# A minibinder against a bacterial DUF6036 protein

The target was a bacterial DUF6036 domain-containing protein. Its site combined a largely hydrophobic patch of helices and strands with an adjoining loop and both ends of the chain.

Target sequence: MQKNSVVEIVRSLNGSGTRYLIAGGLAVVAHGYLRLTADVDIILDLEDTRLRDCLRALASLGYKPRAPVSLDEFAIQAKRAQWIREKGLKVFSLFSSRHPATEIDLFAESPVDFGQAYARASRQEVAPGMEAVFLGLEDLIQLKQAAGRTKDLDDISRLKSLREGGHE

Starting binder, 82 residues: SREEVRARVNQYSLYAVFYVSDEDLAEVAVDYMRFLRRRGLVGQYADQFFRFVDERFAAEYGDPNTPEGKALKARLRRIANQ

Computed backbone of the complex, before any changes:
């Protein structure tokens, strides 16, 4: 995962004004569990009127869907609902030849109550003077519990340990 | 403050998973270990830290038990004990 690529993604997200939550492995690291991670998992505010501006900002970094659809179609609720129902496409993956080490995964539907999760978000610096918005610790634990994969079980155990304050 | 220390750990954790074309694992790992030592956090984070060093070394270079990987870990252990 390239620092400059993550910084450009965060700059674009922040500049668009669209609300977002970084989830997945990068959020696990942001809460203090140091482990290897590769993708930027993002929960976008799918009801935000600026959603299309956010998607265009990501496109300006060279990000394109892996699926044979346009990124602008992601802004359309009826299209997202169709993809989920017909193809089981819960995650909408983006790639860029300009950022080949850093893929983006967008949730096609919010896995959380976005407004409540955003109020509990963790804001953390990813570069000097630049903050990113991360899914809060409790919401991250709950999301990983719902997924139930072996990697998620380890993440859950470590995150719960960190929440309890560790050693003094 | 305890909150400030925790925020700094989180920031170093984020920076440690990043690699840039002009930085390597050794530079990032040394800076992180120096932070842990200065804050008295080596005992709390050492196992997680050395596991991460092995994982990232393996992802970038291959077997972490080569002379080069062992030399990096030995350097980090020396810093931890200063």
């Amino acid at each position: 995962m390239q620092k400059n690529s993550v910084v450009e993604i965060v700059r674009s997200l922040n500049g668009s004004g669209t609300r977002y939550l970084i989830a997945g492995g990068l959020a696990v690291v942001a809460h203090g569990y140091l482990r290897l991670t590769a993708d930027v998992d993002i929960i976008l505010d799918l009801e935000d009127t600026r959603l299309r501006d956010c998607l265009r900002a990501l496109a300006s970094l060279g990000y394109k869907p892996r699926a044979p659809v346009s990124l602008d179609e992601f802004a359309i609720q009826a299209k997202r609902a169709q993809w989920i129902r017909e193809k089981g496409l819960k995650v909408f993956s983006l790639f860029s030849s300009r950022h080949p080490a850093t893929e983006i995964d967008l949730f096609a539907e919010s896995p959380v109550d976005f407004g409540q999760a955003y109020a509990r978000a963790s804001r953390q610096e990813v570069a000097p003077g630049m903050e990113a918005v991360f899914l809060g610790l409790e919401d991250l634990i709950q999301l990983k519990q719902a997924a139930g994969r072996t990697k998620d079980l380890d993440d859950i155990s470590r995150l719960k340990s960190l929440r309890e304050g560790g050693h003094e | 403050s305890r909150e400030e220390v925790r925020a700094r750990v989180n920031q170093y954790s984020l920076y440690a998973v990043f690699y840039v074309s002009d930085e390597d694992l050794a530079e990032v790992a040394v800076d992180y270990m120096r932070f842990l030592r200065r804050r008295g956090l080596v005992g709390q984070y050492a196992d997680q830290f050395f596991r991460f060093v092995d994982e990232r070394f393996a992802a970038e270079y291959g077997d972490p038990n080569t002379p080069e990987g062992k030399a990096l870990k030995a350097r980090l252990r020396r810093i931890a004990n200063q």

All structures and binding effects described here were computed, and none was measured. Each variant was made from the current lead and compared with it. Mutated residues always belonged to the binder, and the partners they touched to the target.

## The hydrophobic patch and its neighboring loop

We begin with Arg6Gln/Leu14Phe/Phe52Val. Binder Arg6 had grazed target Leu162, Leu14 had rested on Leu26, Ala30 and Phe134, and Phe52 had covered Leu34 and Arg35. Predicted affinity decreased. No reliable pose emerged, so crowding at position 14 and lost packing at 52 remained only possibilities.

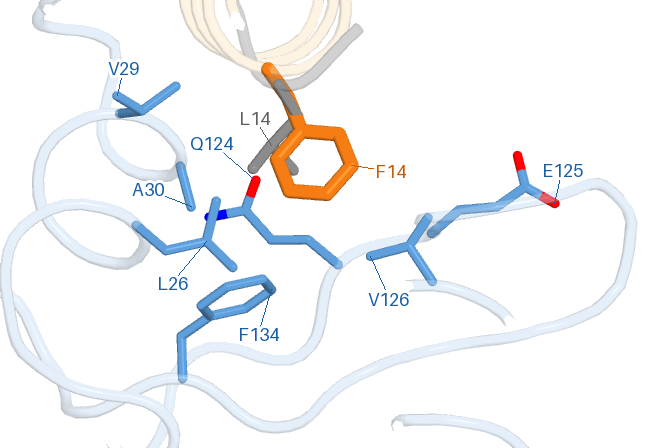
Leu14Phe near target Leu26, Ala30 and Phe134, with the old side chain gray, the new one orange and the target blue. Each close-up shows one of several predicted models, with close polar atoms joined by dashes; the text counts only contacts that most of the models share.

Leu14Glu/Glu55Ser changed the same first-helix leucine, plus a third-helix glutamate that had brushed target Arg35 and Leu36. This variant was predicted to bind far worse. Its placement was uncertain, but burying a carboxylate among hydrophobic residues was probably costly.

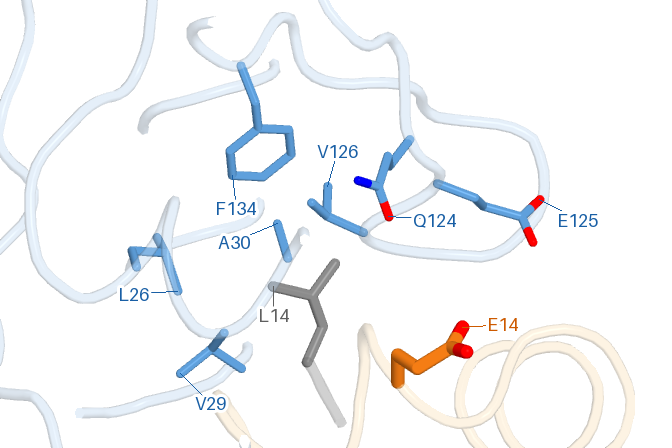
Leu14Glu, overlaid on the earlier pose, beside target Leu26, Ala30 and Phe134.

In the third helix, Phe52Ile/Arg56Leu replaced the ring on target Leu34 and Arg35 and an arginine skimming Leu36. The predicted effect was strongly negative. No dependable pose resulted; perhaps branched isoleucine could not cover the loop as a flat ring had.

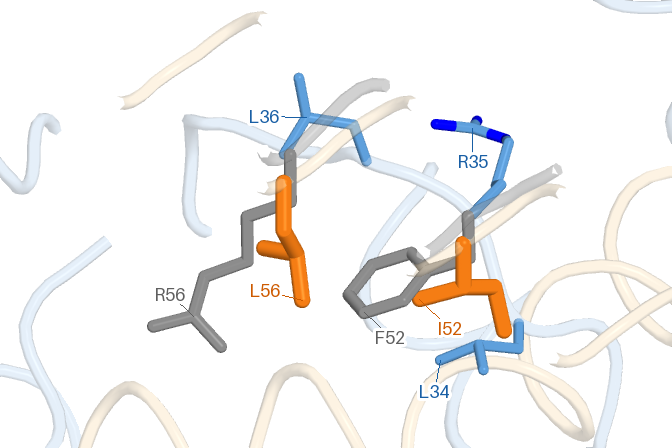
Phe52Ile/Arg56Leu, overlaid on the earlier pose, with target Leu34, Arg35 and Leu36.

Leu14Ala/Val20Leu shortened the leucine on the hydrophobic patch and enlarged a loop valine just reaching target Gln2. By the model, binding became far less likely. The pose was again unresolved, though alanine plausibly left the patch underfilled.

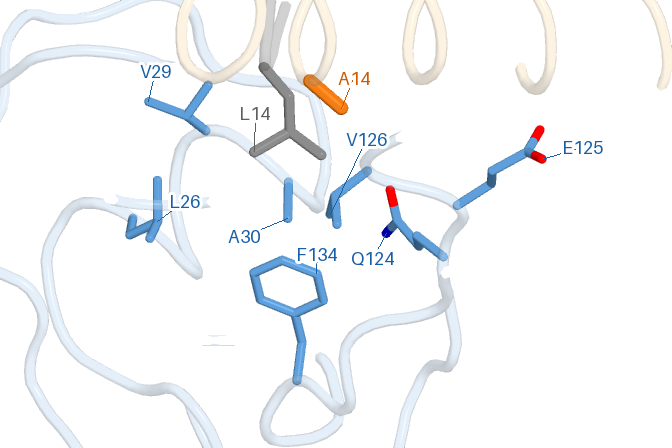
Leu14Ala against target Leu26, Ala30 and Phe134.

## The target's chain ends

Next came Tyr19Asp/Tyr45Val. Binder Tyr19 had lain against target Met1, sharing a backbone hydrogen bond, while Tyr45 had grazed Leu162. Predicted affinity hardly moved, and the current lead stayed. Val45 had no lasting partner, but Asp19 kept the backbone bond, which apparently needed no ring.

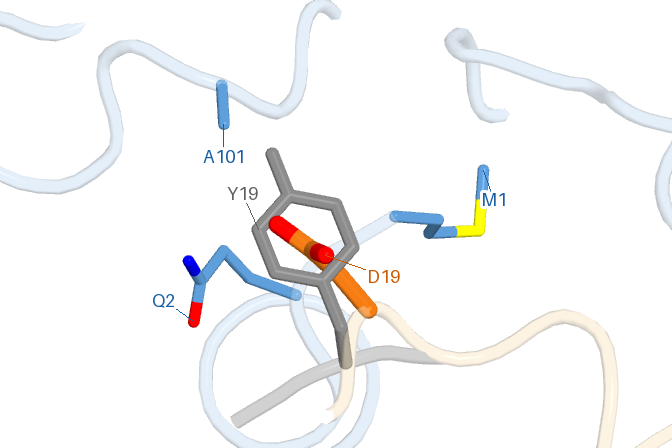
Tyr19Asp beside target Met1, Gln2 and Ala101.

Arg6Gln/Glu55Asp altered two marginal contacts, Arg6 with target Leu162 and Glu55 with Arg35 and Leu36. Predicted affinity increased greatly, making this the current lead. Gln6 lay lightly against target His31 and Gly32, Asp55 and Phe52 settled onto Leu36, and Val17 gained a backbone hydrogen bond with Met1. The shorter acid may have fitted the loop better, or removing arginine may have eased the first helix's approach.

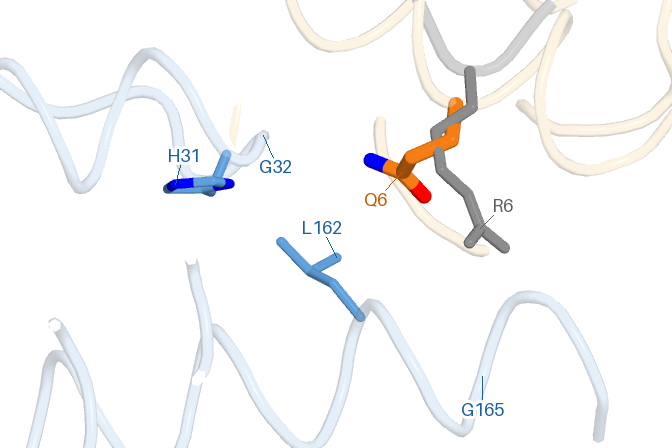
Arg6Gln among target His31, Gly32 and Leu162.

## The face of the binder's first helix

Val17Ala/Tyr45Asn/Arg51Lys followed. Besides bonding to Met1, binder Val17 had leaned on target Val29; Tyr45 had rested on Leu162, and Arg51 had sat near the similarly charged Arg158. The design was predicted to bind much worse. Ala17 kept only glancing contacts, Asn45 hydrogen-bonded to target His167, and Lys51 had no steady partner. Lost hydrophobic packing was a likely cause.

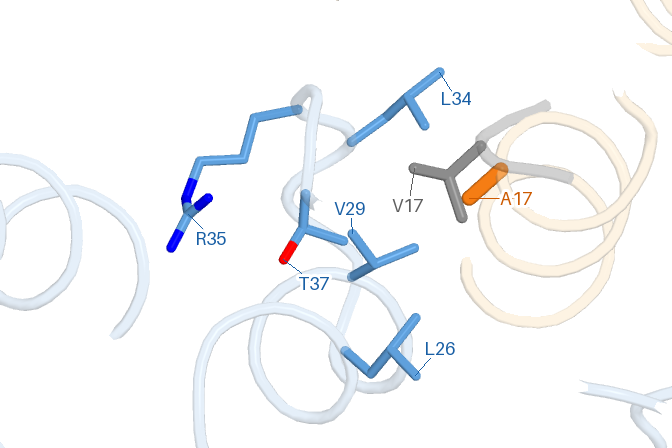
Val17Ala near target Leu26, Val29 and Leu34.

Before Gln11Phe/Ser13Thr/Phe18Ala, binder Gln11 had hydrogen-bonded to target Glu125, Ser13 had touched Val29, and Phe18 had spanned Met1, Lys3, Val6, Leu26 and Val126. Predicted affinity fell sharply. Phe11 spread from target Glu125 to Pro128 and Thr13 met Leu34, but Ala18 retained only Val6. The new ring probably could not compensate for the missing one.

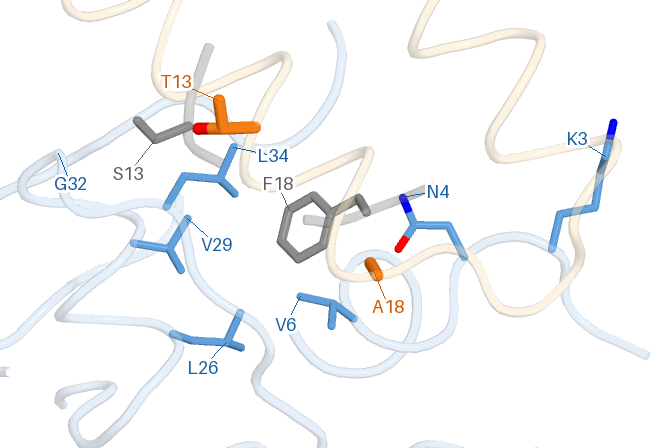
Phe18Ala and Ser13Thr with target Val6, Leu26, Val29 and Leu34.

## The margins of the interface

Arg39His/Phe49Leu changed a second-helix arginine without a steady partner and a third-helix ring lying on target Leu34. The predicted effect was positive, and both mutations entered the current lead. His39 stayed clear of the target and Leu49 only brushed Leu34, so the contacts did not explain the gain.

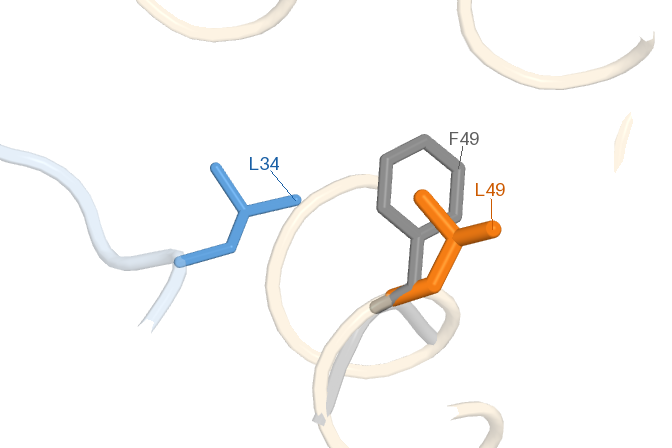
Phe49Leu next to target Leu34.

With Gln6Glu/Val20Leu/Tyr32Ser, the old contacts were Gln6 skimming target His31 and Gly32, Val20 resting on Gln2, and Tyr32 grazing Leu34. The model made this variant much less likely to bind. None of the replacements held a contact, and binder Tyr15 lost a hydrogen bond to target Glu125. Several small losses may have added up.

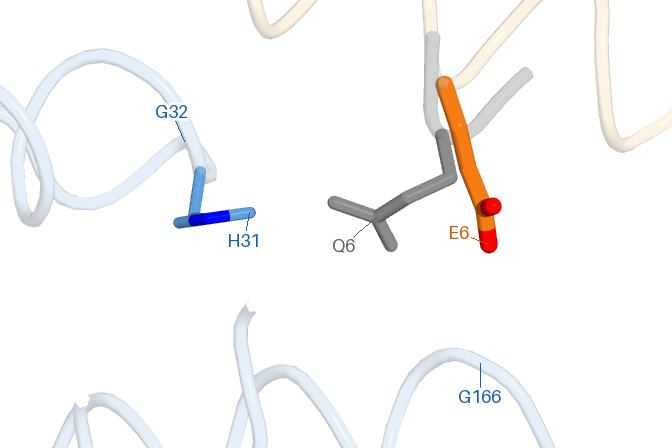
Gln6Glu near target His31, Gly32 and Gly166.

In Tyr19Ala/Arg38Glu/Ala80Arg, only the loop tyrosine had reached the target, and only faintly, at Lys3. The variant was predicted to bind better and became the current lead. The new residues made no steady contacts, but binder Val20 met target Asn4 and Gln44 hydrogen-bonded to the Gly165 backbone, while Phe18 left Met1 and Lys3. The benefit was presumably indirect.

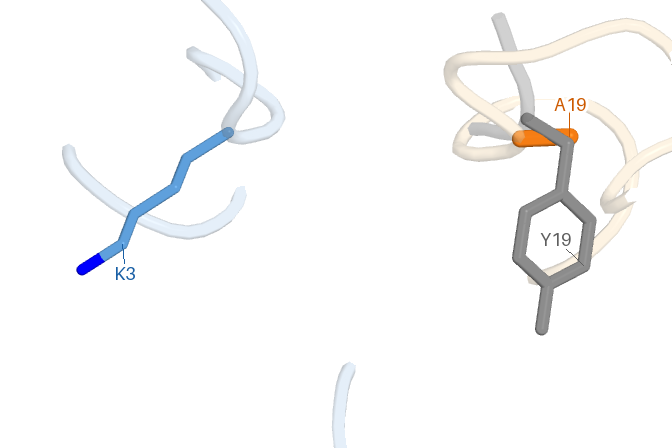
Tyr19Ala beside target Lys3.

## The third helix and the target's strands

Val9Ile/Asp55Glu enlarged a valine at the edge of target Gly32 and lengthened the aspartate on Leu36. The predicted effect was neutral, and neither mutation was kept. Ile9 still grazed Gly32, while Glu55 held Leu36 and hydrogen-bonded to its backbone. Either acid seemed acceptable, hinting that position 6 had mattered more in Arg6Gln/Glu55Asp.

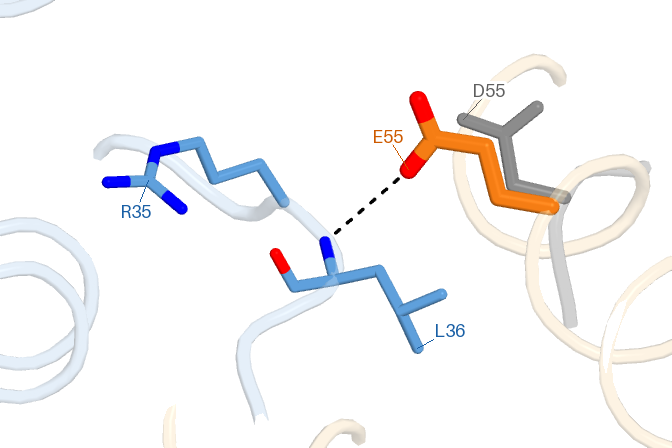
Asp55Glu with target Arg35 and Leu36.

Gln44Met/Leu49Phe replaced the glutamine bonded to target Gly165 and the leucine brushing Leu34. By the model, binding was less likely. Phe49 regained its seat on Leu34, but Met44 found no stable partner. Methionine's lack of an amide may have mattered, though the restored ring could also have contributed.

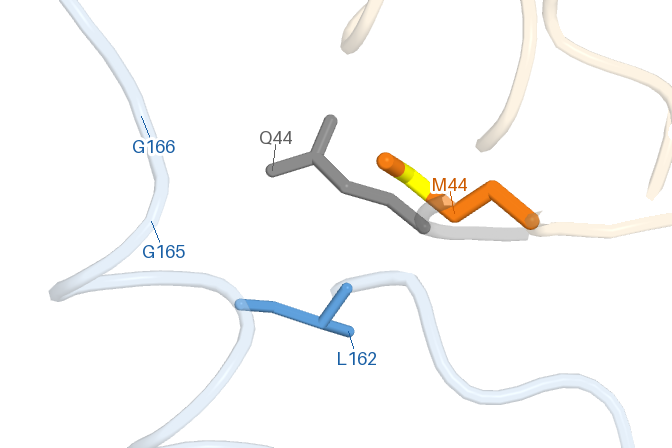
Gln44Met near target Leu162, Gly165 and Gly166.

Then came Tyr15Arg/Arg56Tyr. Binder Tyr15 had lain along target Glu125 and Val126, hydrogen-bonding to the former, and Arg56 had skimmed Leu36. Predicted affinity was essentially unchanged, so the current lead stood. Arg15 lost the strand, while Tyr56 reached target Met1 and hydrogen-bonded to Lys3, possibly offsetting that loss.

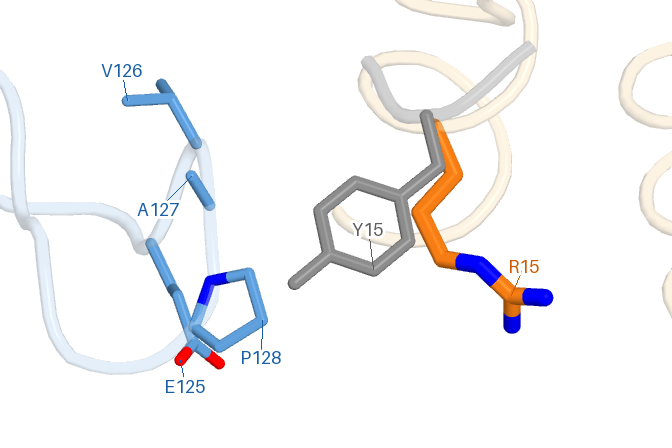
Tyr15Arg alongside target Glu125 through Pro128.

## Across the center of the site

Leu14Asp/Tyr15Leu exchanged that same tyrosine and the leucine nestled among target Val29, Ala30, Gln124 and Phe134. Predicted affinity decreased steeply. The binder shifted, Asp14 formed a salt bridge with target Lys3, and Leu15 held no contact. The hydrophobic patch probably could not accommodate the charge.

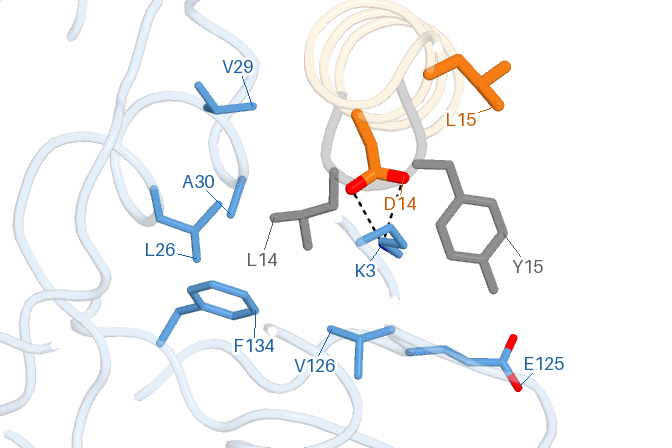
Leu14Asp/Tyr15Leu with target Lys3, Ala30, Glu125 and Phe134.

Before Val9Leu/Gln44Ile/Phe52Val, binder Val9 had grazed target Gly32, Gln44 had bonded to Gly165, and Phe52 had covered Leu34 through Leu36. The predicted effect was negative. Leu9 and Ile44 made only faint contacts, Val52 reached Leu34 alone, and binder Gln48 lost its hydrogen bond to that residue's backbone. Reduced loop coverage and lost hydrogen bonds were both plausible causes.

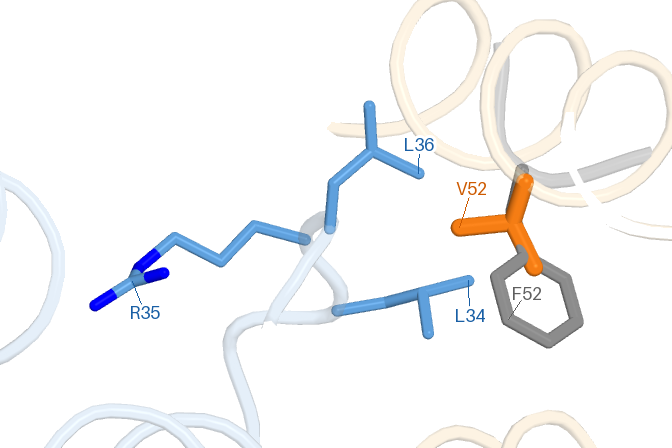
Phe52Val by target Leu34, Arg35 and Leu36, with the old binder overlaid on the new pose.

Ser13Trp/Phe18Leu/Arg56Phe changed the serine against target Val29 and Leu34, the ring among Asn4, Val6, Leu26 and Val126, and the arginine near Leu36. This combination was predicted to bind far worse. Trp13 lay along target Gly32 through Leu34, Leu18 no longer reached Leu26, and Phe56 met Lys3. Binder Asn10 also lost its hydrogen bond to Gly32, suggesting too much bulk at 13, too little at 18, or both.

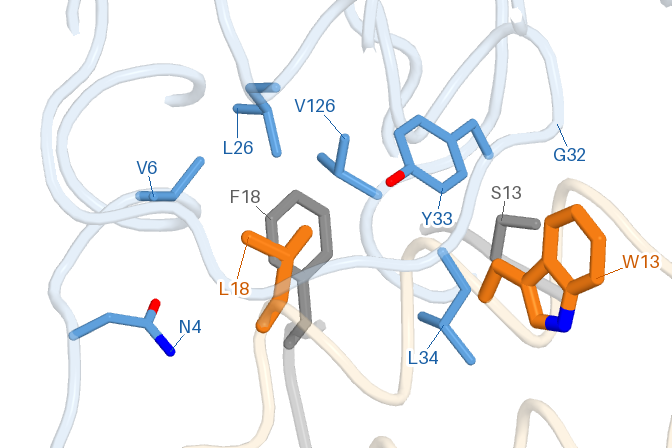
Phe18Leu and Ser13Trp with target Val6, Leu26, Gly32 and Leu34.

## What the target wants from a binder

The best design carried Arg6Gln/Tyr19Ala/Arg38Glu/Arg39His/Phe49Leu/Glu55Asp/Ala80Arg. It was predicted to bind far better than the start, with a confidently modelled interface.

Its sequence: SREEVQARVNQYSLYAVFAVSDEDLAEVAVDYMRFLREHGLVGQYADQLFRFVDDRFAAEYGDPNTPEGKALKARLRRIRNQ

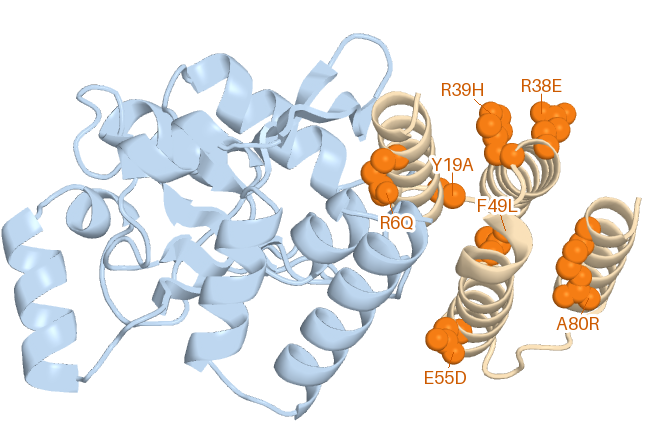
The final complex, with the target pale blue, the binder pale orange and side chains differing from the start as orange spheres.

Because mutations always came in groups, preferences at single positions remained inferences. On the binder's first helix, the predictions favored a medium aliphatic leucine at 14 against target Ala30 and Phe134, valine at 17 against Val29, and an aromatic ring at 18 reaching Leu26. On the third helix, they favored phenylalanine at 52 across target Leu34 through Leu36.

Around that core, they favored a small residue at binder position 13, neutral glutamine at 6, either acid at 55, and amides at 10, 44 and 48 that hydrogen-bonded to the target's backbone. Binder positions 15 and 19 appeared more tolerant. The predictions disfavored variants that charged or resized Leu14, shrank Val17, removed the rings at 18 or 52, or made position 44 hydrophobic. They favored keeping the hydrophobic center intact while adjusting its edges.